# A nanobody against a helix of a Dabb protein

Oil and charge sit side by side on this target, a Dabb family protein from Betaproteobacteria. The site is a helix that displays a phenylalanine and an alanine among lysines and a glutamate, with a stretch of β-sheet beside it. A binder has to cover the nonpolar surface without stranding the neighbouring charges away from water.

The target sequence: MAIKHIVLVKFNGEASEGKIAELSKAFAELQFKIKGITAFEAGVNESPEGLNRGLTHAFVMSFVDGAARDAYLPHEQHQAFVSNLKPYLDDVLVVDYSL

The starting nanobody: QVQLQESGGGLVEAGGSLRLSCLGSGLFSSLDLMGWFRQAPGKEREFVASIDKKDGSTNYADSVKGRFTISRDNAKNTVYLQMSSLKPEDTAVYYCAGYDERFRMVWGQGTQVTVSS

Folding the sequences together gives this model.
């Protein structure tokens, strides 16, 4: 079954707009480096309801199946990306579900 | 709207060479990273190579390192895949890929490469 992997983040004060763009690009570029990613998209919260809990950026990644998601998590390219992302985060929320 | 079109596929003998081209159009300036994927019959689409069009950095799948070279001509909005030392297992439809301003993958229609033994 395909997997939807949703990552919502709040960037901290060290993250310039240029750095955020760089990190967003690096996240998207995992599609070129790691097997089993079938889709990716990103956006900035525009919901007017005020229910985002301070999380401002959404990244949505799809996997062909649960095995692909499970291989992605420890993958060295994913771990390198996480190491570059972490210093700029105030908060992160991750939700996975099967389709 | 970004559009990608592949050309240069065909039939080639094992050990031979082919050069694939990918022409980008539309919002081309929004595409920093472009690459090639391939799909053999009954298999999943797999990564082959990528190039960052701004700084020229490249990445390759292990199965093609040393045999394939990705390059760019930004003036022509074109990315190339030079394939050498071709093997029957390289037989596949080759797709050019990029991404849009929301980082969604954009695919070309594909070009067939057939390597005979």

Every structure and binding effect described here is a prediction, with no measurement behind it. Residues are numbered sequentially along each chain, not by an antibody scheme. Each round alters the template, meaning the best design so far, and is compared with it.

At the start, the binder's Leu33, Phe37, Phe47, Ser50 and Met105 gather around the target's Phe32. The binder's Asp32 and Asp52 form salt bridges with the target's Lys25, and its CDR3 loop reaches across to the sheet.

## CDR1 and CDR3 along the helix

Round 1 makes Leu33Arg in CDR1, which is predicted to be damaging. The leucine lies against the target's Glu29 and Phe32. Arginine could in principle pair with the glutamate, but the variant has no reliable placement on the target. Nonpolar cover for the ring may matter more than an extra charge pair.

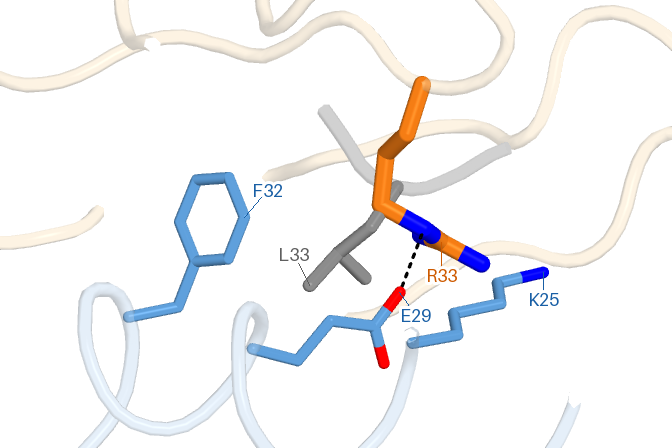
Leu33Arg beside the target's Lys25, Glu29 and Phe32, with the old side chain gray, the new one orange and target residues blue. Each close-up shows one of several predicted models, with close polar atoms joined by dashes; the text goes by what most predictions agree on, which may be fewer bonds.

In round 2, Tyr99Leu in CDR3 is predicted to be tolerated, with no clear gain. Tyrosine only grazes the target's Lys25, Glu29 and Phe32, whereas leucine settles against Ala28 and Phe32. The binder's Glu44 also gains a salt bridge to the target's Lys35. However, the binder's Asp32 stops leaning on Lys25, Arg102 loses a backbone hydrogen bond to the target's Ala42, and Arg104 leaves the target's Glu41. These changes seem to cancel, and the template keeps its tyrosine.

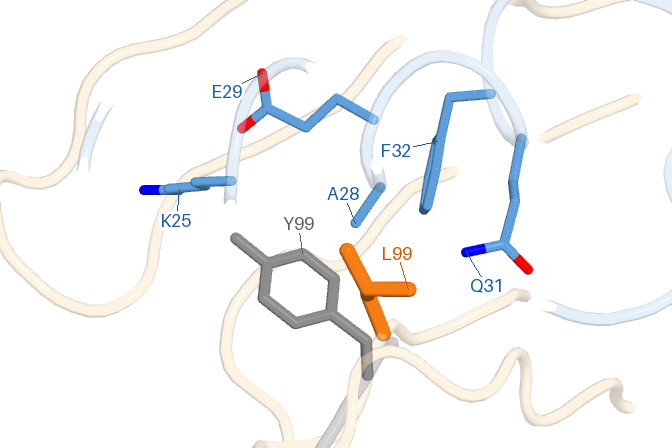
Tyr99Leu with the target's Lys25, Ala28, Glu29, Gln31 and Phe32.

Round 3 combines Asp32Glu, Leu33Ser and Gly98Trp, and the result is predicted to be damaging. No convincing complex emerges. Glutamate lengthens the acid that pairs with the target's Lys25, serine removes the leucine's cover over Glu29 and Phe32, and tryptophan adds bulk where glycine has no lasting contact. Any of them could be responsible.

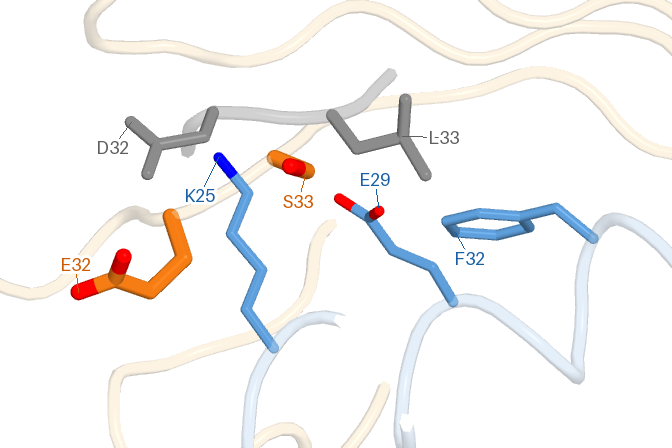
Leu33Ser and Asp32Glu near the target's Lys25, Glu29 and Phe32.

## Where CDR3 meets the sheet

Arg102Ser, in round 4, is predicted to be severely damaging. The binder's Arg102 makes a backbone-to-backbone hydrogen bond with the target's Ala42. Serine has the same backbone atoms, yet the binding mode becomes uncertain. The contacts do not explain this, though the arginine side chain might help shape the loop.

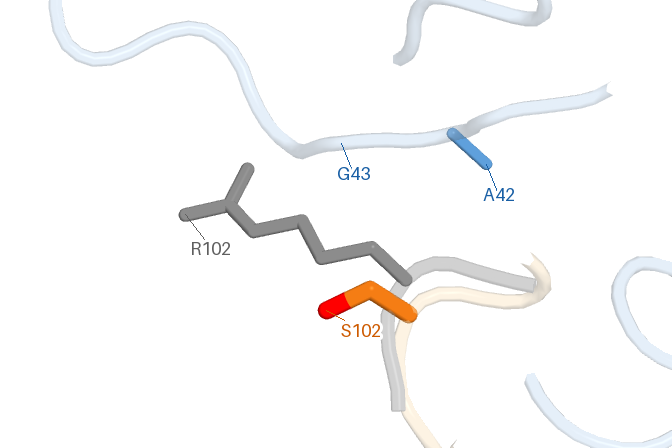
Arg102Ser next to the target's Ala42 and Gly43.

Round 5 tries Phe103Leu, also predicted to be damaging. The binder's phenylalanine spans helix and sheet, touching the target's Ser24, Lys25, Ala28 and Phe40. With leucine, the nanobody cannot be positioned with confidence. Being hydrophobic is apparently not enough here, and the broad, flat ring probably fills space that leucine leaves open.

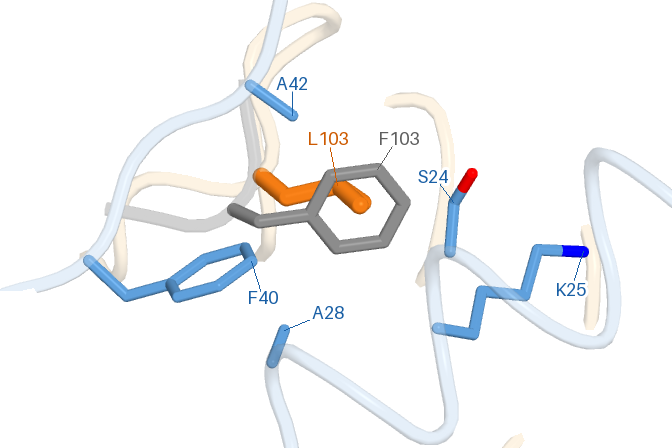
Phe103Leu among the target's Ser24, Lys25, Ala28, Phe40 and Ala42.

## The neighbours of the target's Lys25 and Phe32

Round 6 introduces Leu33Asn, Tyr99Lys and Met105Lys, a set predicted to be strongly damaging. All three original side chains reach the target's Phe32, the tyrosine only lightly, and methionine also rests on Gln31. The variant finds no dependable orientation. Surrounding an aromatic ring with an amide and two charges plausibly costs hydrophobic contact, although the individual effects cannot be separated.

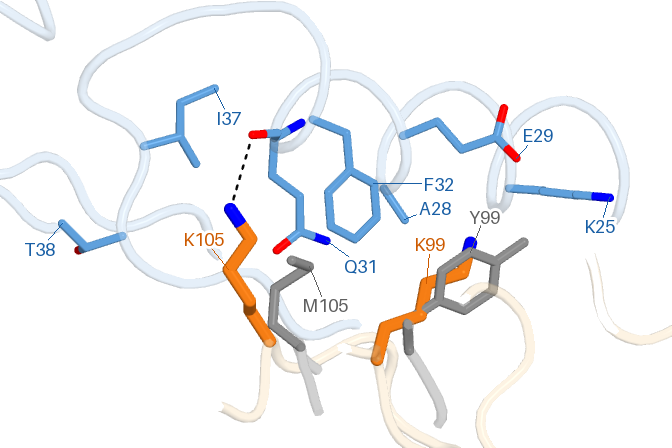
Tyr99Lys and Met105Lys near the target's Ala28, Glu29, Gln31 and Phe32.

For round 7, Asp32Glu, Asp52Tyr and Ala97Ser are together predicted to be very damaging. Both aspartates pair with the target's Lys25, and the binder's Ala97 just brushes Phe32. Tyrosine removes a like-charge encounter between Asp52 and the target's Glu29, but it also removes the acid needed for that position's salt bridge. With the complex left ill-defined, no single cause stands out.

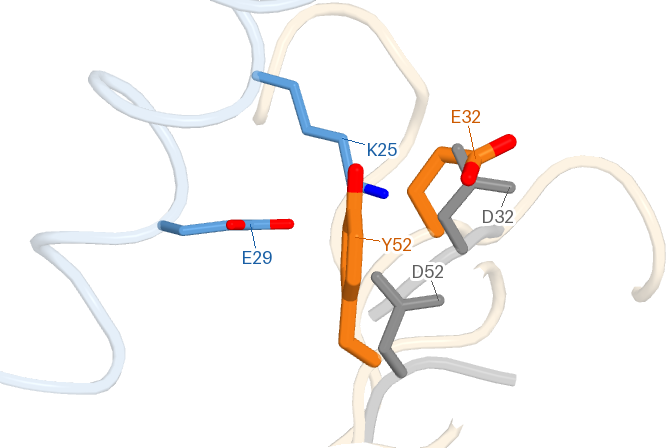
Asp52Tyr and Asp32Glu near the target's Lys25 and Glu29, with the variant laid onto the earlier design's pose.

Asp32Trp, Asp52Glu and Arg102Met make up round 8 and are predicted to be severely damaging. One partner of the target's Lys25 becomes a large ring, the other becomes a longer acid, and the residue bonded to Ala42 loses its charge. No trustworthy arrangement results. Round 4 makes the loss of Arg102 a suspect, without clearing the other substitutions.

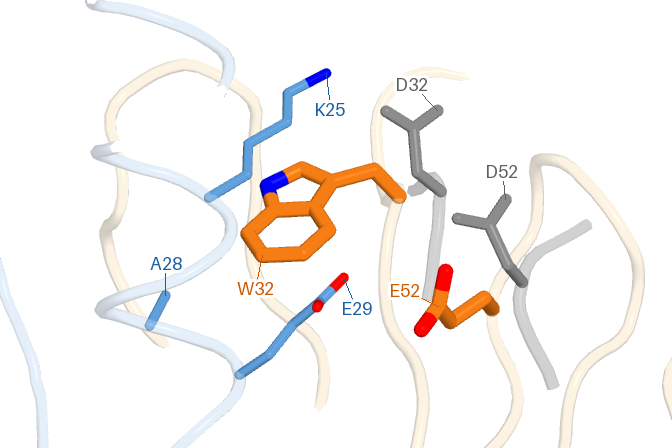
Asp32Trp and Asp52Glu facing the target's Lys25, Ala28 and Glu29.

In round 9, Asn59Trp, Ala97Met and Met105Ile are predicted to be highly damaging. The binder's Asn59 has no regular partner on the target, Ala97 skims Phe32, and Met105 lies along Gln31 and Phe32. All the replacements are hydrophobic, yet the docking becomes unreliable. A larger residue at 97 or a branched one at 105 may fit poorly around the ring.

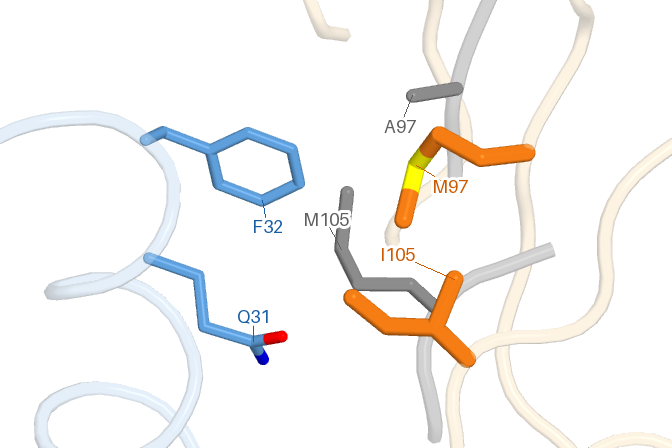
Met105Ile and Ala97Met beside the target's Gln31 and Phe32.

Round 10 makes Tyr99Ser alone, and it is predicted to be damaging. The tyrosine's contacts with the target's Lys25, Glu29 and Phe32 are light, but shrinking it to serine leaves no well-defined complex. Since leucine is tolerated here, the position seems to need some nonpolar volume, though not necessarily a ring.

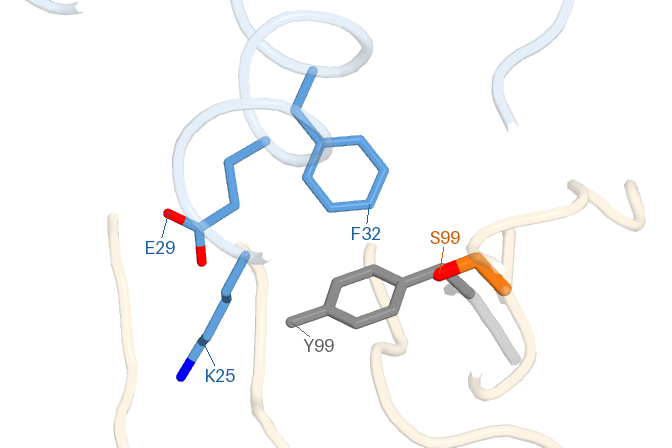
Tyr99Ser with the target's Lys25, Glu29 and Phe32.

Leu33Lys follows in round 11 and is predicted to be damaging. As with arginine, a positive charge replaces the leucine that covers the target's Glu29 and Phe32, and the placement becomes doubtful. The two results suggest that a nearby glutamate is not reason enough to give up a hydrophobic contact.

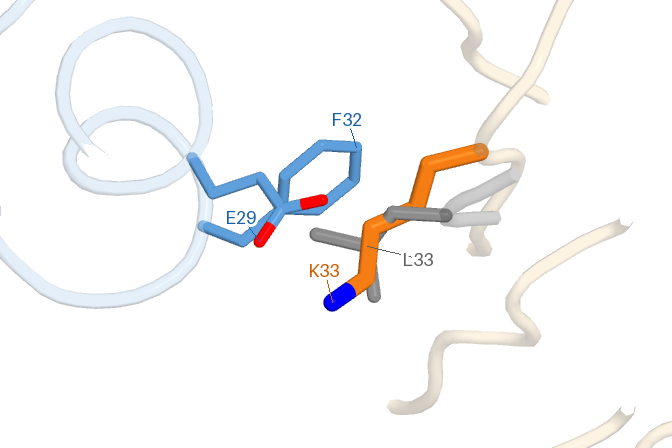
Leu33Lys beside the target's Glu29 and Phe32.

Round 12 brings together Gly35Asn, Asn59Phe and Met105Leu, predicted to be strongly damaging. The binder's Gly35 lies at the fringe of the target's Phe32, Asn59 makes no persistent contact, and Met105 touches Gln31 and Phe32. The variant has no credible docked position. Asparagine may crowd the ring, or leucine may lack methionine's flexible reach. The starting design is still the template.

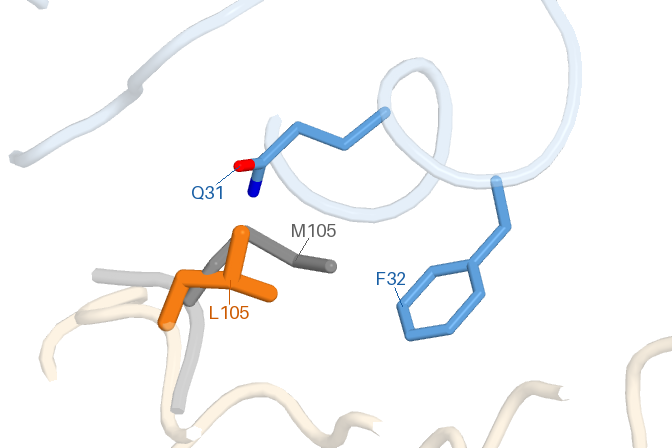
Met105Leu near the target's Gln31 and Phe32, with the variant laid onto the earlier design's pose.

## The binder surface over the helix

Round 13 combines Asp32Leu, Lys53Arg and Tyr99Leu, and is predicted to be strongly advantageous. The binder's Leu32 gives up the salt bridge but still lies against the target's Lys25, presumably along its hydrocarbon stem. Leu99 fits against Ala28, Glu29 and Phe32, closer than tyrosine does. Position 53 in CDR2 has no stable target contact with either side chain. Elsewhere, the binder's Phe103 gains contact with the target's Ala42, while Arg102 loses its hydrogen bond to that residue and Arg104 parts from Glu41.

Tyr99Leu alone is neutral in round 2, so the gain appears to need at least one of its companions. Better nonpolar contact along the helix is a reasonable inference. All three substitutions enter the template.

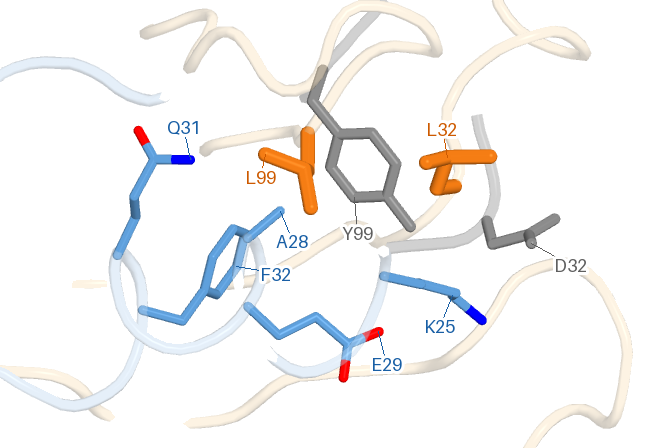
Tyr99Leu and Asp32Leu with the target's Lys25, Ala28, Glu29, Gln31 and Phe32.

In round 14, Leu33Val, Gly35Arg and Gly98Asn are predicted to be severely damaging. The binder's Arg35 forms a salt bridge with the target's Glu29 and rests on Phe32, but the nanobody shifts. Val33 loses the leucine's contacts, Asn98 loses the glycine's faint touch, and the binder's Phe37, Phe47 and Ser50 all leave the target's ring. Arg102 and Arg104 regain their contacts with the sheet. The polar gains apparently cannot pay for opening the pocket around the target's Phe32.

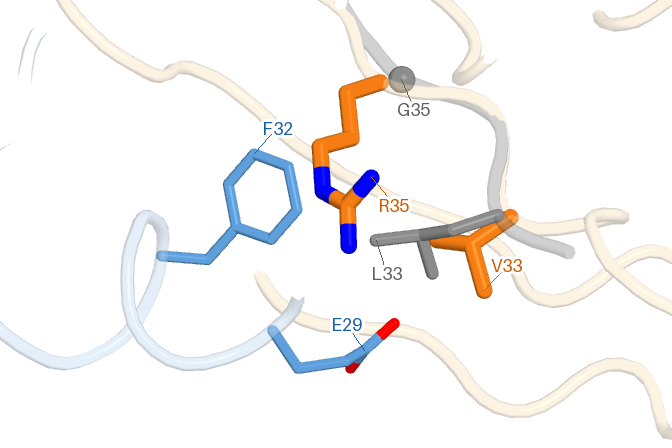
Gly35Arg and Leu33Val near the target's Glu29 and Phe32, with the old binder laid onto the new pose.

Round 15 tests Ser50Trp in CDR2, predicted to be very damaging. Tryptophan touches the target's Phe32, as serine does. However, the binder's Leu99 loses contact with Glu29, and Asp52 also moves away from that glutamate. Easing a repulsion ought to help, so the likelier story is that the large ring pushes the surfaces out of register.

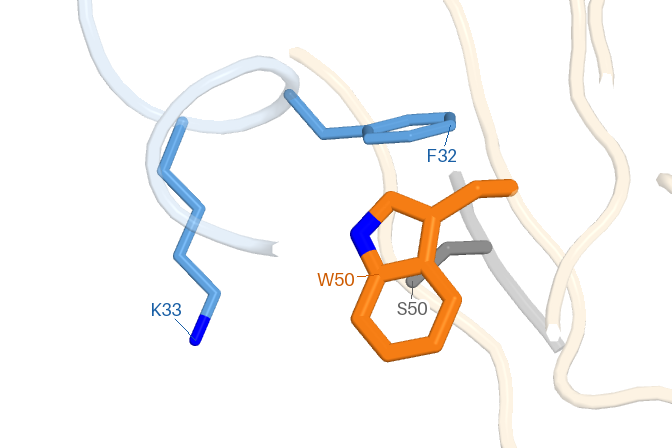
Ser50Trp beside the target's Phe32 and Lys33.

Leu99Phe, in round 16, is predicted to be highly damaging. Phenylalanine keeps the leucine's contacts with the target's Ala28, Glu29 and Phe32, and adds Lys25. The contacts alone do not account for the loss. Tyrosine and leucine are comparable in the starting design, so a rigid ring may be a poor fit specifically in this newer template.

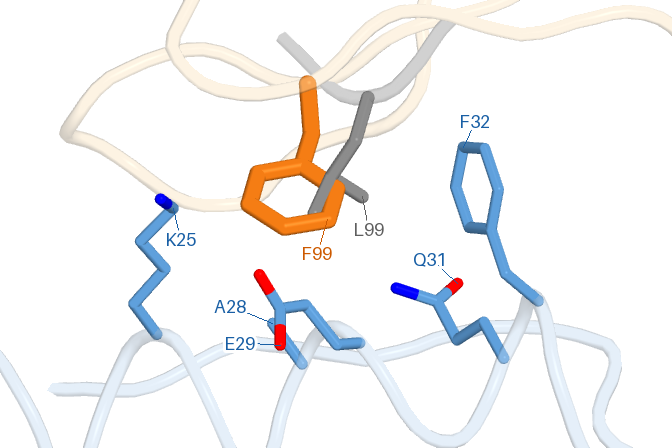
Leu99Phe among the target's Lys25, Ala28, Glu29, Gln31 and Phe32.

## The periphery of CDR2 and CDR3

Round 17 makes Lys54Ser and Asp55Ser in CDR2 and Glu101Asp in CDR3, a combination predicted to be advantageous. None of these positions holds a lasting contact with the target, before or after. Shorter side chains might alter loop shape or local electrostatics, but the interface offers no direct explanation. All three are carried forward, with no way to divide the credit.

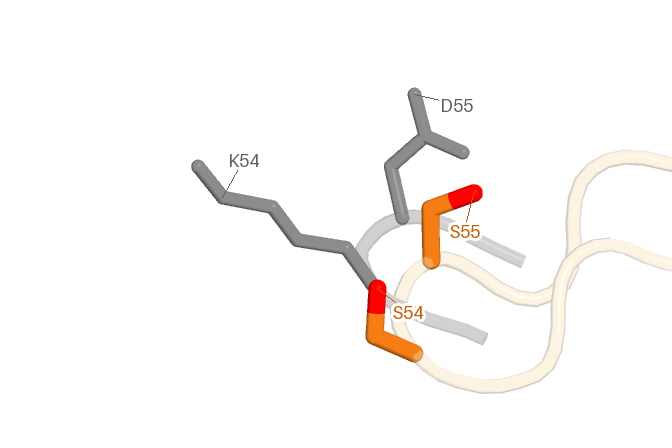
Lys54Ser and Asp55Ser, with no target residue close enough to be drawn.

In round 18, Gly98Ala is predicted to be advantageous. Both residues make only glancing contact with the target's Phe32. The added methyl group may steady the base of CDR3, since alanine allows fewer backbone conformations than glycine. The larger tryptophan and asparagine appear only in damaging combinations, which is consistent with limited room here. Alanine joins the template.

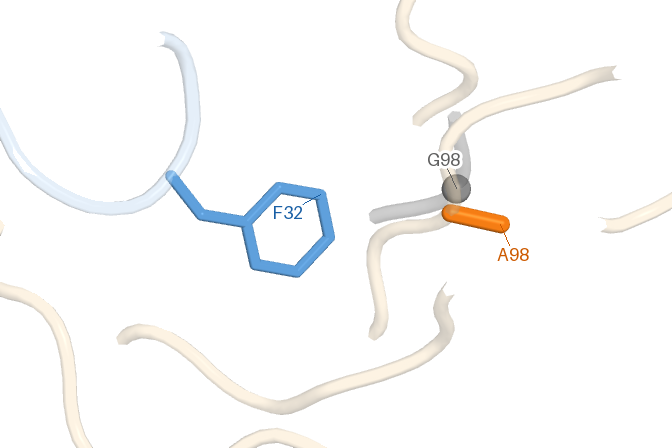
Gly98Ala near the target's Phe32.

## The assembled interface

The best design overall comes from round 18: QVQLQESGGGLVEAGGSLRLSCLGSGLFSSLLLMGWFRQAPGKEREFVASIDRSSGSTNYADSVKGRFTISRDNAKNTVYLQMSSLKPEDTAVYYCAALDDRFRMVWGQGTQVTVSS

It carries Asp32Leu, Lys53Arg, Lys54Ser, Asp55Ser, Gly98Ala, Tyr99Leu and Glu101Asp. It is predicted to be far better than the starting nanobody, and its interface is modelled with confidence.

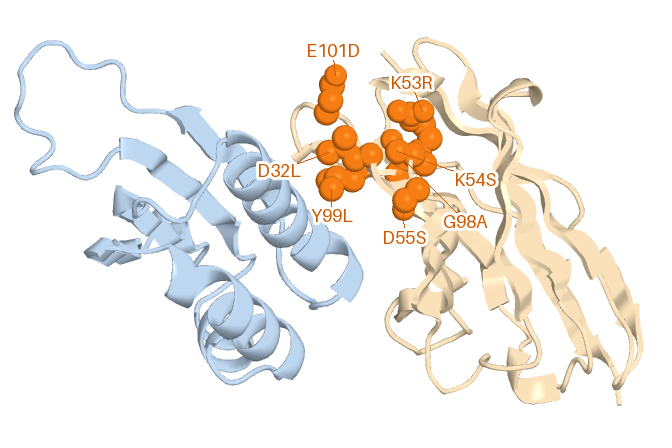
The whole final complex, with the target pale blue, the binder pale orange and side chains that differ from the start as orange spheres.

## What this target wants

Above all, the predictions favor a snug, mostly nonpolar pocket for the target's Phe32, built from the binder's Leu33, Phe37, Phe47, Ser50 and Met105. They favor leucine over a positive charge at 33 and a small side chain at 50. Gly35, Ala97 and Met105 are safest left alone, although they are only ever changed in combinations.

Along the helix, the preferred design has leucine at 99 against the target's Ala28 and Glu29, supported by alanine at 98. The target's Lys25 meets the binder's Leu32 and forms a salt bridge with Asp52, despite that acid's closeness to Glu29. The binder's Glu44 pairs with the target's Lys35. An aromatic ring is favored at 103, where phenylalanine covers the target's Ser24, Lys25, Ala28, Phe40 and Ala42, and the residue also makes a backbone hydrogen bond to Gln31. Arg102 is worth keeping, even though its role is unexplained.

The predictions argue against crowding the pocket, lining it with charges, or replacing Leu99 with phenylalanine. On this site, they favor side chains that fit the nonpolar surface over those that merely add contacts.